Tuning a nanobody against the EMSY ENT domain

The nanobody covers an arginine-rich surface of the ENT domain of human EMSY, formed by a long helix, a shorter helix and the loop that follows it. All structures and binding effects described here are computed, not measured.

Target sequence: CKRILRKLELEAYAGVISALRAQGDLTKEKKDLLGELSKVLSISTERHRAEVRRAVNDERLTTIAHNMSGPNSSSEWSIEGRRLV

Starting nanobody: QVQLVETGGGLVQPGGSLRLSCTASGFTVGNYFMYWVRQAPGKGLEWLSEIAAGSSYTSYADSVKGRFTISRDNAKNTLYLQMNSLQPDDTAVYFCAKDAGGKGDDYYGADYWGQGTQVTVSS

Here is the predicted structure of the unmutated complex.
Amino acid sequence: CKRILRKLELEAYAGVISALRAQGDLTKEKKDLLGELSKVLSISTERHRAEVRRAVNDERLTTIAHNMSGPNSSSEWSIEGRRLV
Amino acid sequence: QVQLVETGGGLVQPGGSLRLSCTASGFTVGNYFMYWVRQAPGKGLEWLSEIAAGSSYTSYADSVKGRFTISRDNAKNTLYLQMNSLQPDDTAVYFCAKDAGGKGDDYYGADYWGQGTQVTVSS
């Protein structure tokens, strides 16, 4: 049961990150939402940053974001996904 | 097949400059967070710099901030590290690395590395 629940939590978080990425750049509203969601799902900062990098690295999501919101859709996501503080 | 090849290392006097290049094949450099990492003799890995996917955001370790500059040329599929004001303790093998992109066992890390280029700072 614990393993199945954790898989569901991680998949849900990844899905939300993907959807918000595809809408366009990261906004304060999206960042606040992810902050609350990460608390509820026990998502570590390291995991959050890795999911952000996954979504920014994803060429299909980037193309959707460009089509939906224009060419400057990655600036705030890039800061959010940084490895070096 | 993903491949990273570092070049541009060599012997330089203290205070000198070098520019390292990392030519990528099998993927597009601009689509991934990319890193420069070094390993001094007998020491562990030190992560020096990163450049974000799809933007010009860059960041640096305190040890190299102000002296090193990461950049990339997407047309040449190449990552660069400009190293200025080199000192003997910058002597190391320098690697470029590609972010894993949230996949496999290296979910949080870099999944592909070059073979490294030696930088030696000595008079």

Residues are numbered sequentially along each chain, not by an antibody scheme. Each candidate is made from, and compared with, the template: the best design so far.

1. The tyrosine 108 to glutamate variant is predicted to bind about as well as the template. In the binder's CDR3 loop, Tyr108 rests against target Glu46, Arg47 and Ala50, and its backbone hydrogen-bonds to Arg53 and Arg83. Glutamate gives these up and sits near the like-charged Glu46. A new salt bridge from binder Asp111 to target Arg83 may compensate. The template stays.

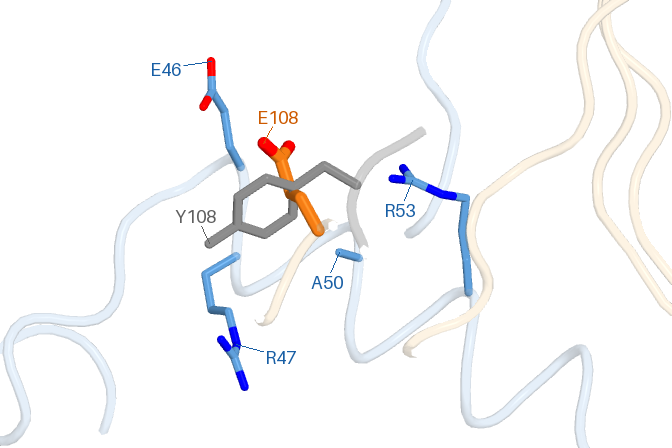
Tyrosine 108 (gray) to glutamate (orange), with target Glu46, Arg47, Ala50 and Arg53 in blue. Only one of the repeated predictions is pictured each time, with dashes for its possible hydrogen bonds; the text follows the consensus of the predictions, so the two can differ.

2. The glycine 54 to serine variant's affinity is estimated to be far lower than the template's. Gly54, in CDR2, only grazes target Ser74, and the candidate cannot be placed reliably on the target. The loop may need a backbone shape that favors glycine, which is retained.

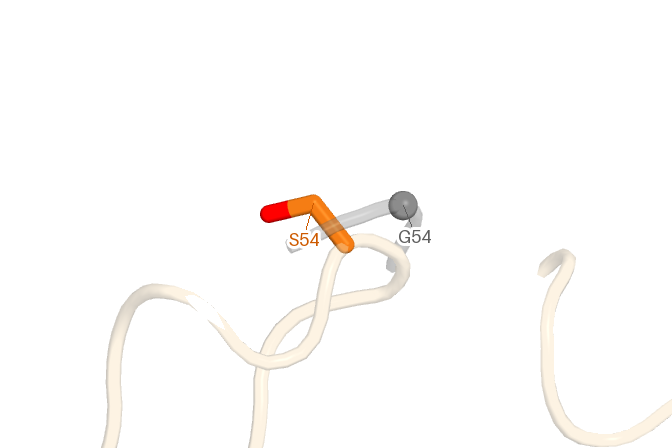
Glycine 54 to serine, with the template overlaid on the candidate.

3. According to the model, glutamate 50 to aspartate likely diminishes binding greatly. Glu50 of CDR2 lies along target Arg82, Arg83 and Leu84, hydrogen-bonding to the backbone of Arg83 and Leu84. Aspartate yields no dependable complex. It keeps the charge but is one carbon shorter, suggesting that reach matters here. Glu50 stays.

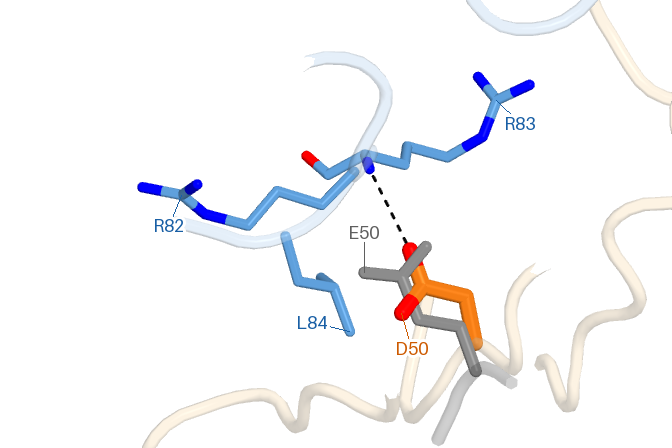
Glutamate 50 to aspartate, with target Arg82, Arg83 and Leu84.

4. The threonine 58 to isoleucine variant is computed to bind much like the template. Neither side chain makes lasting contact with the target from this CDR2 position. Nearby, the hydrogen bond to target Ser78 passes from binder Ser55 to Ser56, apparently an even trade. The mutation is not kept.

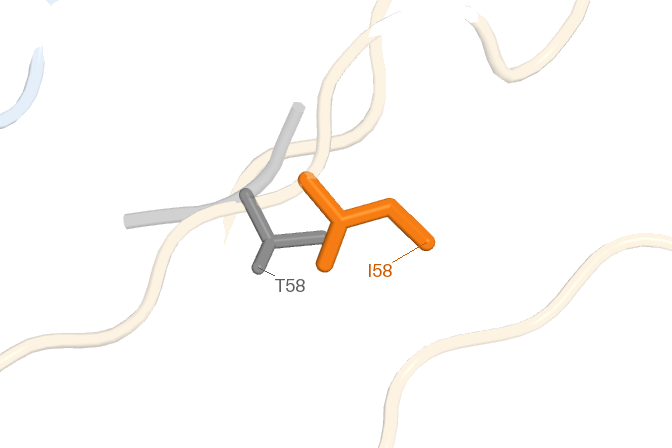
Threonine 58 to isoleucine, with no target residue close enough to draw.

5. With asparagine 31 to tyrosine and tyrosine 35 to glutamine, both in CDR1, estimated affinity is close to the template's. Tyr31 settles against target Glu59 and Thr62, where asparagine only skimmed the surface, while Gln35 loses the tyrosine's hydrogen bond and packing with target Arg83. Gain and loss may cancel, but neither mutation is tested alone. Neither is carried forward.

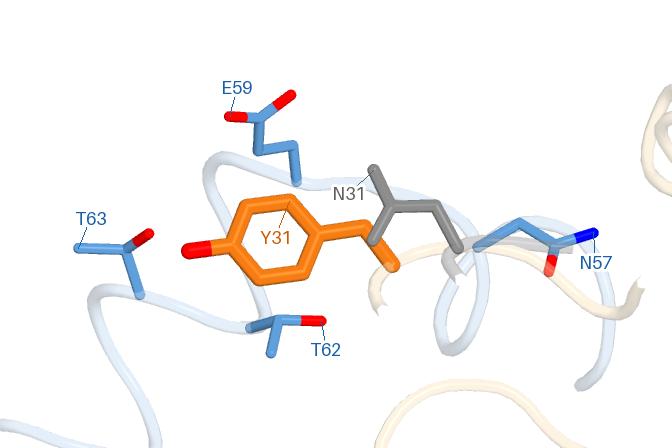
Asparagine 31 to tyrosine, with target Asn57, Glu59, Thr62 and Thr63.

6. The model suggests that alanine 53 to glutamine diminishes binding. The methyl group of this CDR2 alanine sits against target Val56, and with glutamine the binder's placement becomes uncertain. A longer, polar side chain probably suits this close hydrophobic contact poorly. Alanine remains.

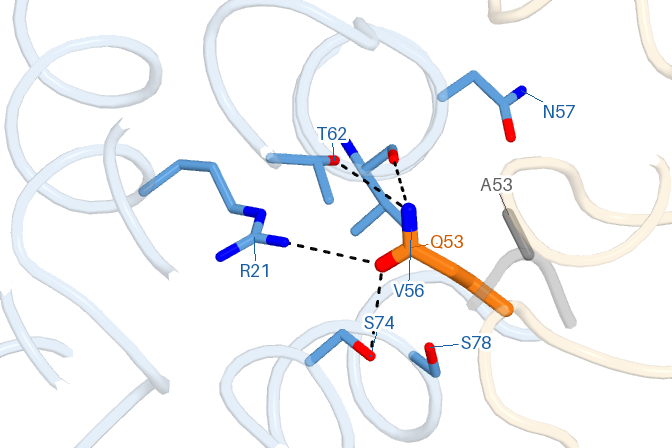
Alanine 53 to glutamine, with target residues including Val56, Asn57 and Ser78.

7. The serine 55 to arginine variant is expected to be on a par with the template in binding. Ser55 of CDR2 hydrogen-bonds to target Ser78, whereas arginine finds no steady partner. Binder Ser56 takes over that bond, which may cushion the loss. The template is unchanged.

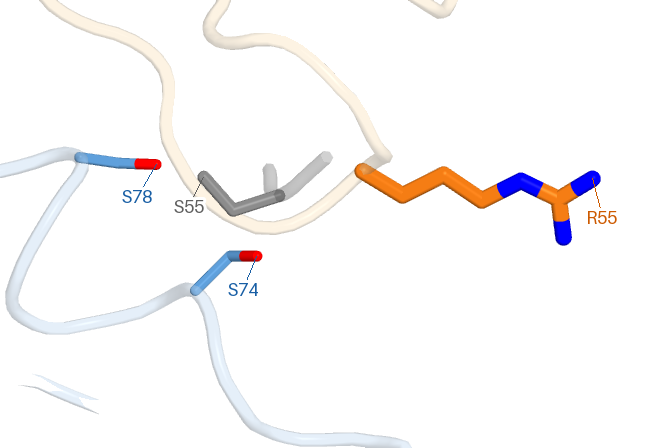
Serine 55 to arginine, with target Ser74 and Ser78.

8. With glycine 101 to alanine and lysine 103 to serine, both in CDR3, affinity is estimated to be higher than the template's. Gly101 hardly meets the target, but Ala101 nestles against target Arg53 and Arg54, and its backbone hydrogen-bonds to Asn57. Position 103 has no stable contact either way, though removing a positive charge may help against so many arginines. The credit cannot be divided, and both mutations enter the template.

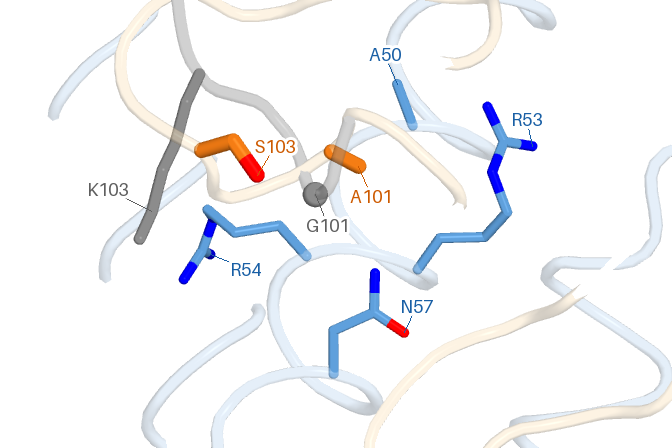
Glycine 101 to alanine and lysine 103 to serine, with target Ala50, Arg53, Arg54 and Asn57.

9. In the model, glycine 102 to isoleucine likely weakens binding severely. Gly102 only brushes target Arg54, and the candidate has no convincing bound arrangement. A bulky, branched side chain may distort this stretch of CDR3. Glycine is kept.

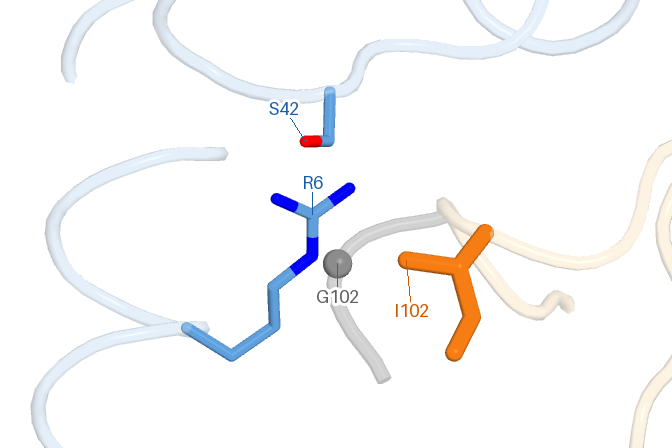
Glycine 102 to isoleucine, with the template overlaid on the candidate and target Arg6 and Ser42 drawn.

10. The glutamate 50 to glutamine variant is predicted to be a weaker binder than the template. Glutamine still touches target Arg82 and Arg83 and bonds to the Arg83 backbone, but it lets go of Leu84. It has glutamate's length, yet a neutral amide is probably a poorer partner for backbone NH groups than a carboxylate. Together with the aspartate result, this suggests that both length and charge count. Glu50 stays.

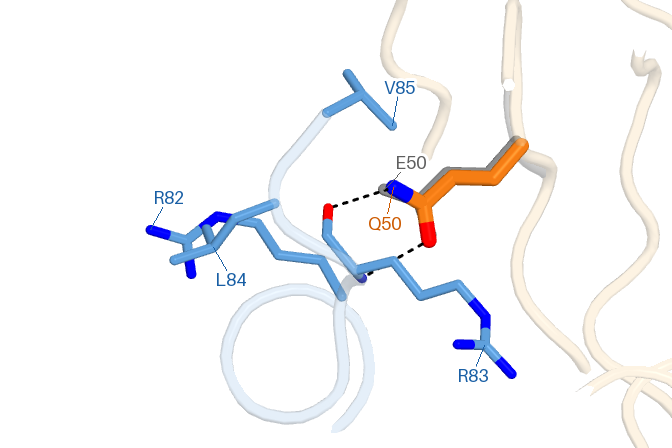
Glutamate 50 to glutamine, with target Arg82, Arg83, Leu84 and Val85.

11. The serine 56 to glycine variant's affinity is estimated to exceed the template's. Neither residue holds a contact with the target, and binder Tyr57 stops leaning on target Ser78, so the contacts do not explain the gain. Glycine may let CDR2 turn with less strain. This candidate becomes the template.

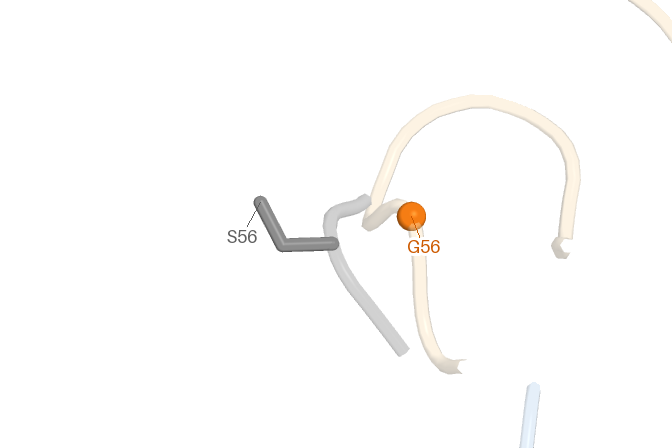
Serine 56 to glycine, with no target residue near enough to show.

12. By the model's account, glycine 109 to alanine likely diminishes binding sharply. Gly109 of CDR3 lightly touches target Arg83, and with alanine no trustworthy complex emerges. So faint a contact does not account for so large a drop. The mutation is set aside.

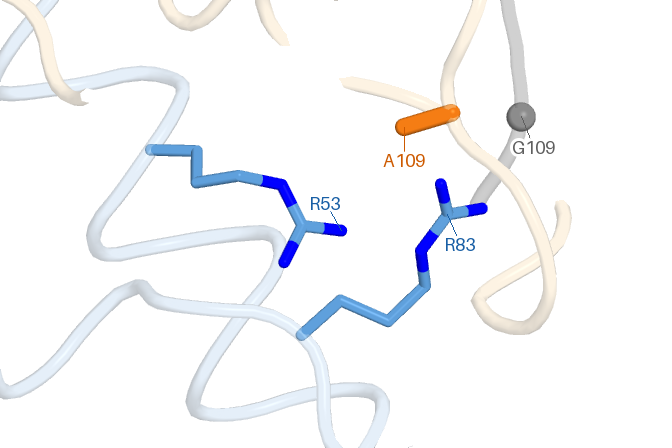
Glycine 109 to alanine, with target Arg53 and Arg83.

13. The glycine 109 to aspartate variant is modelled as binding about as well as the template. Aspartate makes no lasting contact, while others shift: binder Tyr108 gains a hydrogen bond to target Arg53, and binder Asn31 loses its bond to target Glu59. Aspartate is larger than alanine, so simple crowding cannot explain the previous result. Its charge may offset a cost of replacing glycine near the target's arginines. The template keeps Gly109.

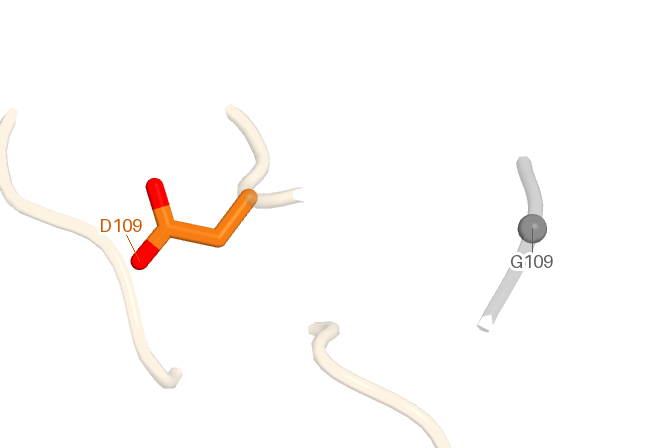
Glycine 109 to aspartate, with the template superimposed on the candidate.

14. With glutamate 50 to valine and tyrosine 108 to glutamine, estimated affinity is far below the template's. The candidate has no reliable placement. Valine cannot make Glu50's hydrogen bonds to the target loop, and glutamine lacks the ring that covers target Glu46, Arg47 and Ala50. Earlier candidates make position 50 the likelier cause, though this pair cannot establish it. Both mutations are dropped.

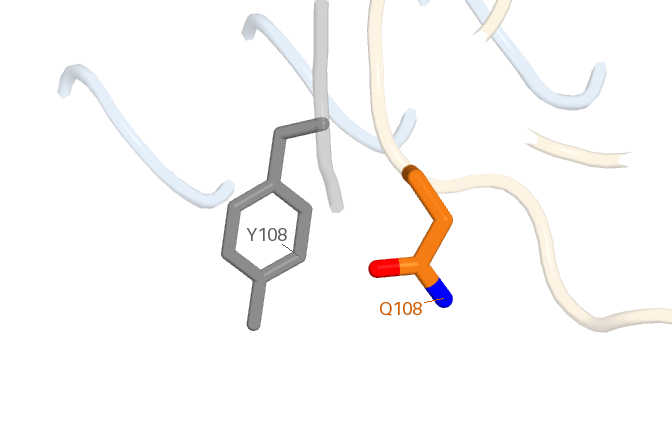
Tyrosine 108 to glutamine, with the template overlaid on the candidate.

15. The model indicates that tyrosine 32 to asparagine likely reduces binding. The CDR1 ring lies against target Asn57, which the smaller asparagine scarcely reaches. Binder Ala101 also loses its hold on target Arg53, Arg54 and Asn57, so the ring may help position CDR3. Tyr32 is retained.

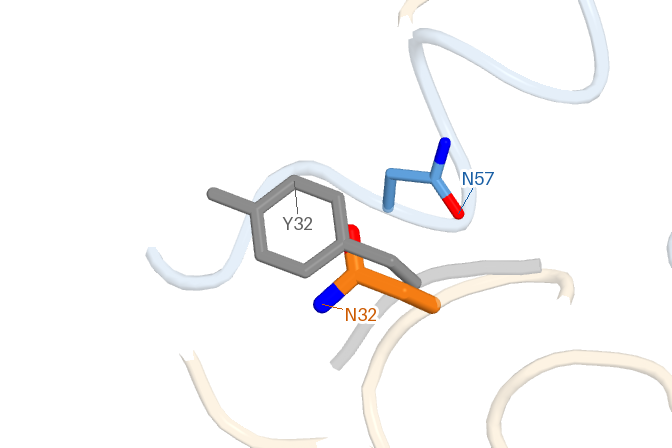
Tyrosine 32 to asparagine, with target Asn57.

16. The serine 59 to tryptophan variant is predicted to be a stronger binder than the template. Ser59 of CDR2 touches target Leu84, whereas tryptophan spreads across Ser78, Ile79 and Arg82, and binder Tyr57 gains a hydrogen bond to target Ser75. The broad indole ring probably buries more surface where the short helix meets the loop. Trp59 joins the template.

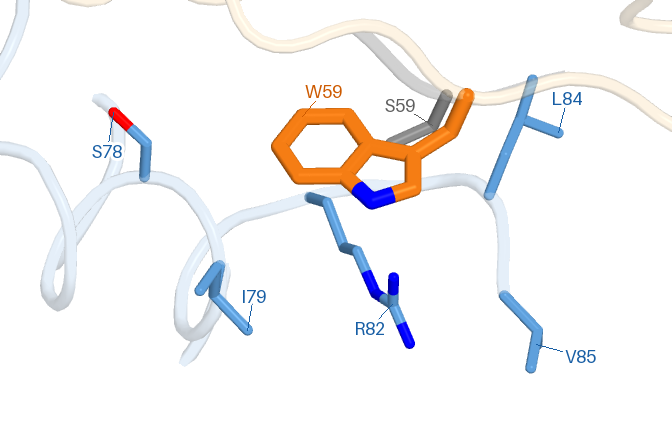
Serine 59 to tryptophan, with target Ser78, Ile79, Arg82, Leu84 and Val85.

17. With tyrosine 35 to aspartate and tyrosine 108 to glutamate, affinity is estimated to be much lower than the template's. The mutations remove one ring from target Arg83 and another from Glu46, Arg47 and Ala50, and the binding mode becomes uncertain. Each tyrosine is replaceable in an earlier candidate, so the cause could be their joint loss, aspartate at 35 or the changed template. Both tyrosines stay.

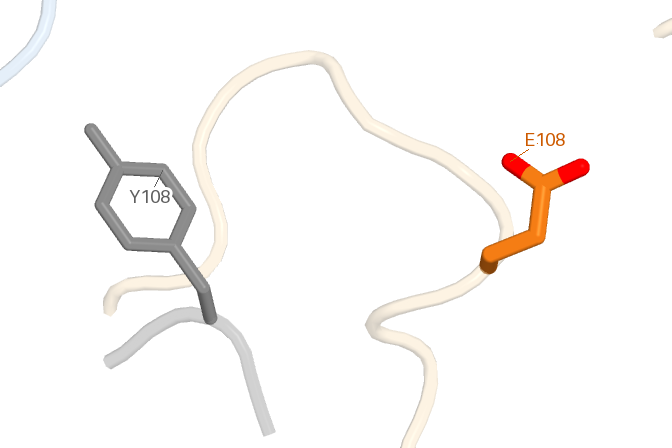
Tyrosine 108 to glutamate, with the template superimposed on the candidate.

18. From what the model says, tryptophan 59 to glutamine likely diminishes binding greatly. Without the indole over target Ser78, Ile79 and Arg82, no well-defined complex appears. A flexible, polar side chain seems a poor substitute for that flat surface. Trp59 remains.

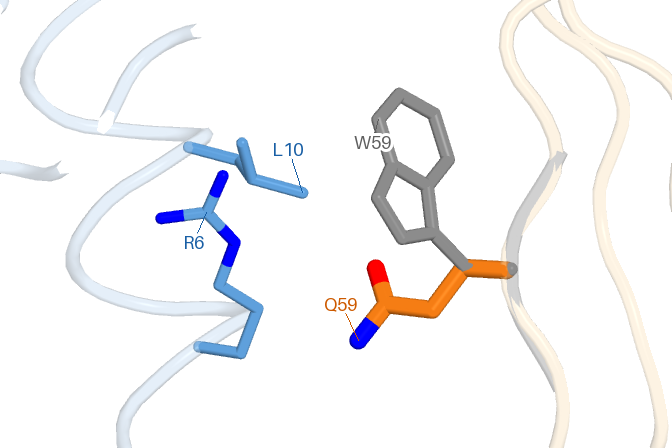
Tryptophan 59 to glutamine, with the template overlaid on the candidate and target Arg6 and Leu10 drawn.

The best design is candidate 16, which carries serine 56 to glycine, serine 59 to tryptophan, glycine 101 to alanine and lysine 103 to serine. It is predicted to bind far better than the starting nanobody, and its interface is modelled with confidence.

Final nanobody: QVQLVETGGGLVQPGGSLRLSCTASGFTVGNYFMYWVRQAPGKGLEWLSEIAAGSGYTWYADSVKGRFTISRDNAKNTLYLQMNSLQPDDTAVYFCAKDAAGSGDDYYGADYWGQGTQVTVSS

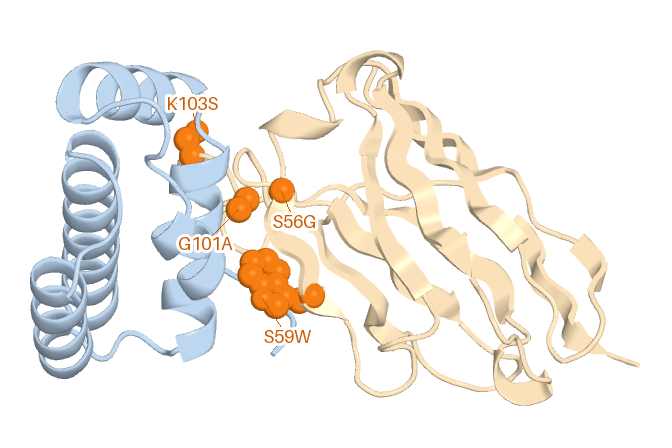
The final complex, with the target pale blue, the binder pale orange and the mutated side chains as orange spheres.

At the target loop from Arg82 to Leu84, the predictions favor glutamate at binder position 50, with both the reach and the charge to engage the backbone. Beside it, they favor tryptophan at 59, covering target Ser78, Ile79 and Arg82. In the final model, binder Tyr35, Trp47, Asp99 and Asp111 surround target Arg83 with aromatic rings and salt bridges.

Along the long helix, they favor the binder's aromatic Tyr32 against target Asn57, its small Ala53 against target Val56, and its Ala101, introduced with Ser103, against target Arg53 and Arg54. Binder Phe33, Tyr107 and Tyr108 also line this helix, though the first two are untested and the last can be replaced in the starting design.

In the binder's loops, the predictions favor glycine at 54, 56 and 102 and disfavor alanine at 109, so a residue with little target contact is not necessarily free to change. They also argue against exchanging both Tyr35 and Tyr108 for acids, even on a surface this rich in arginine.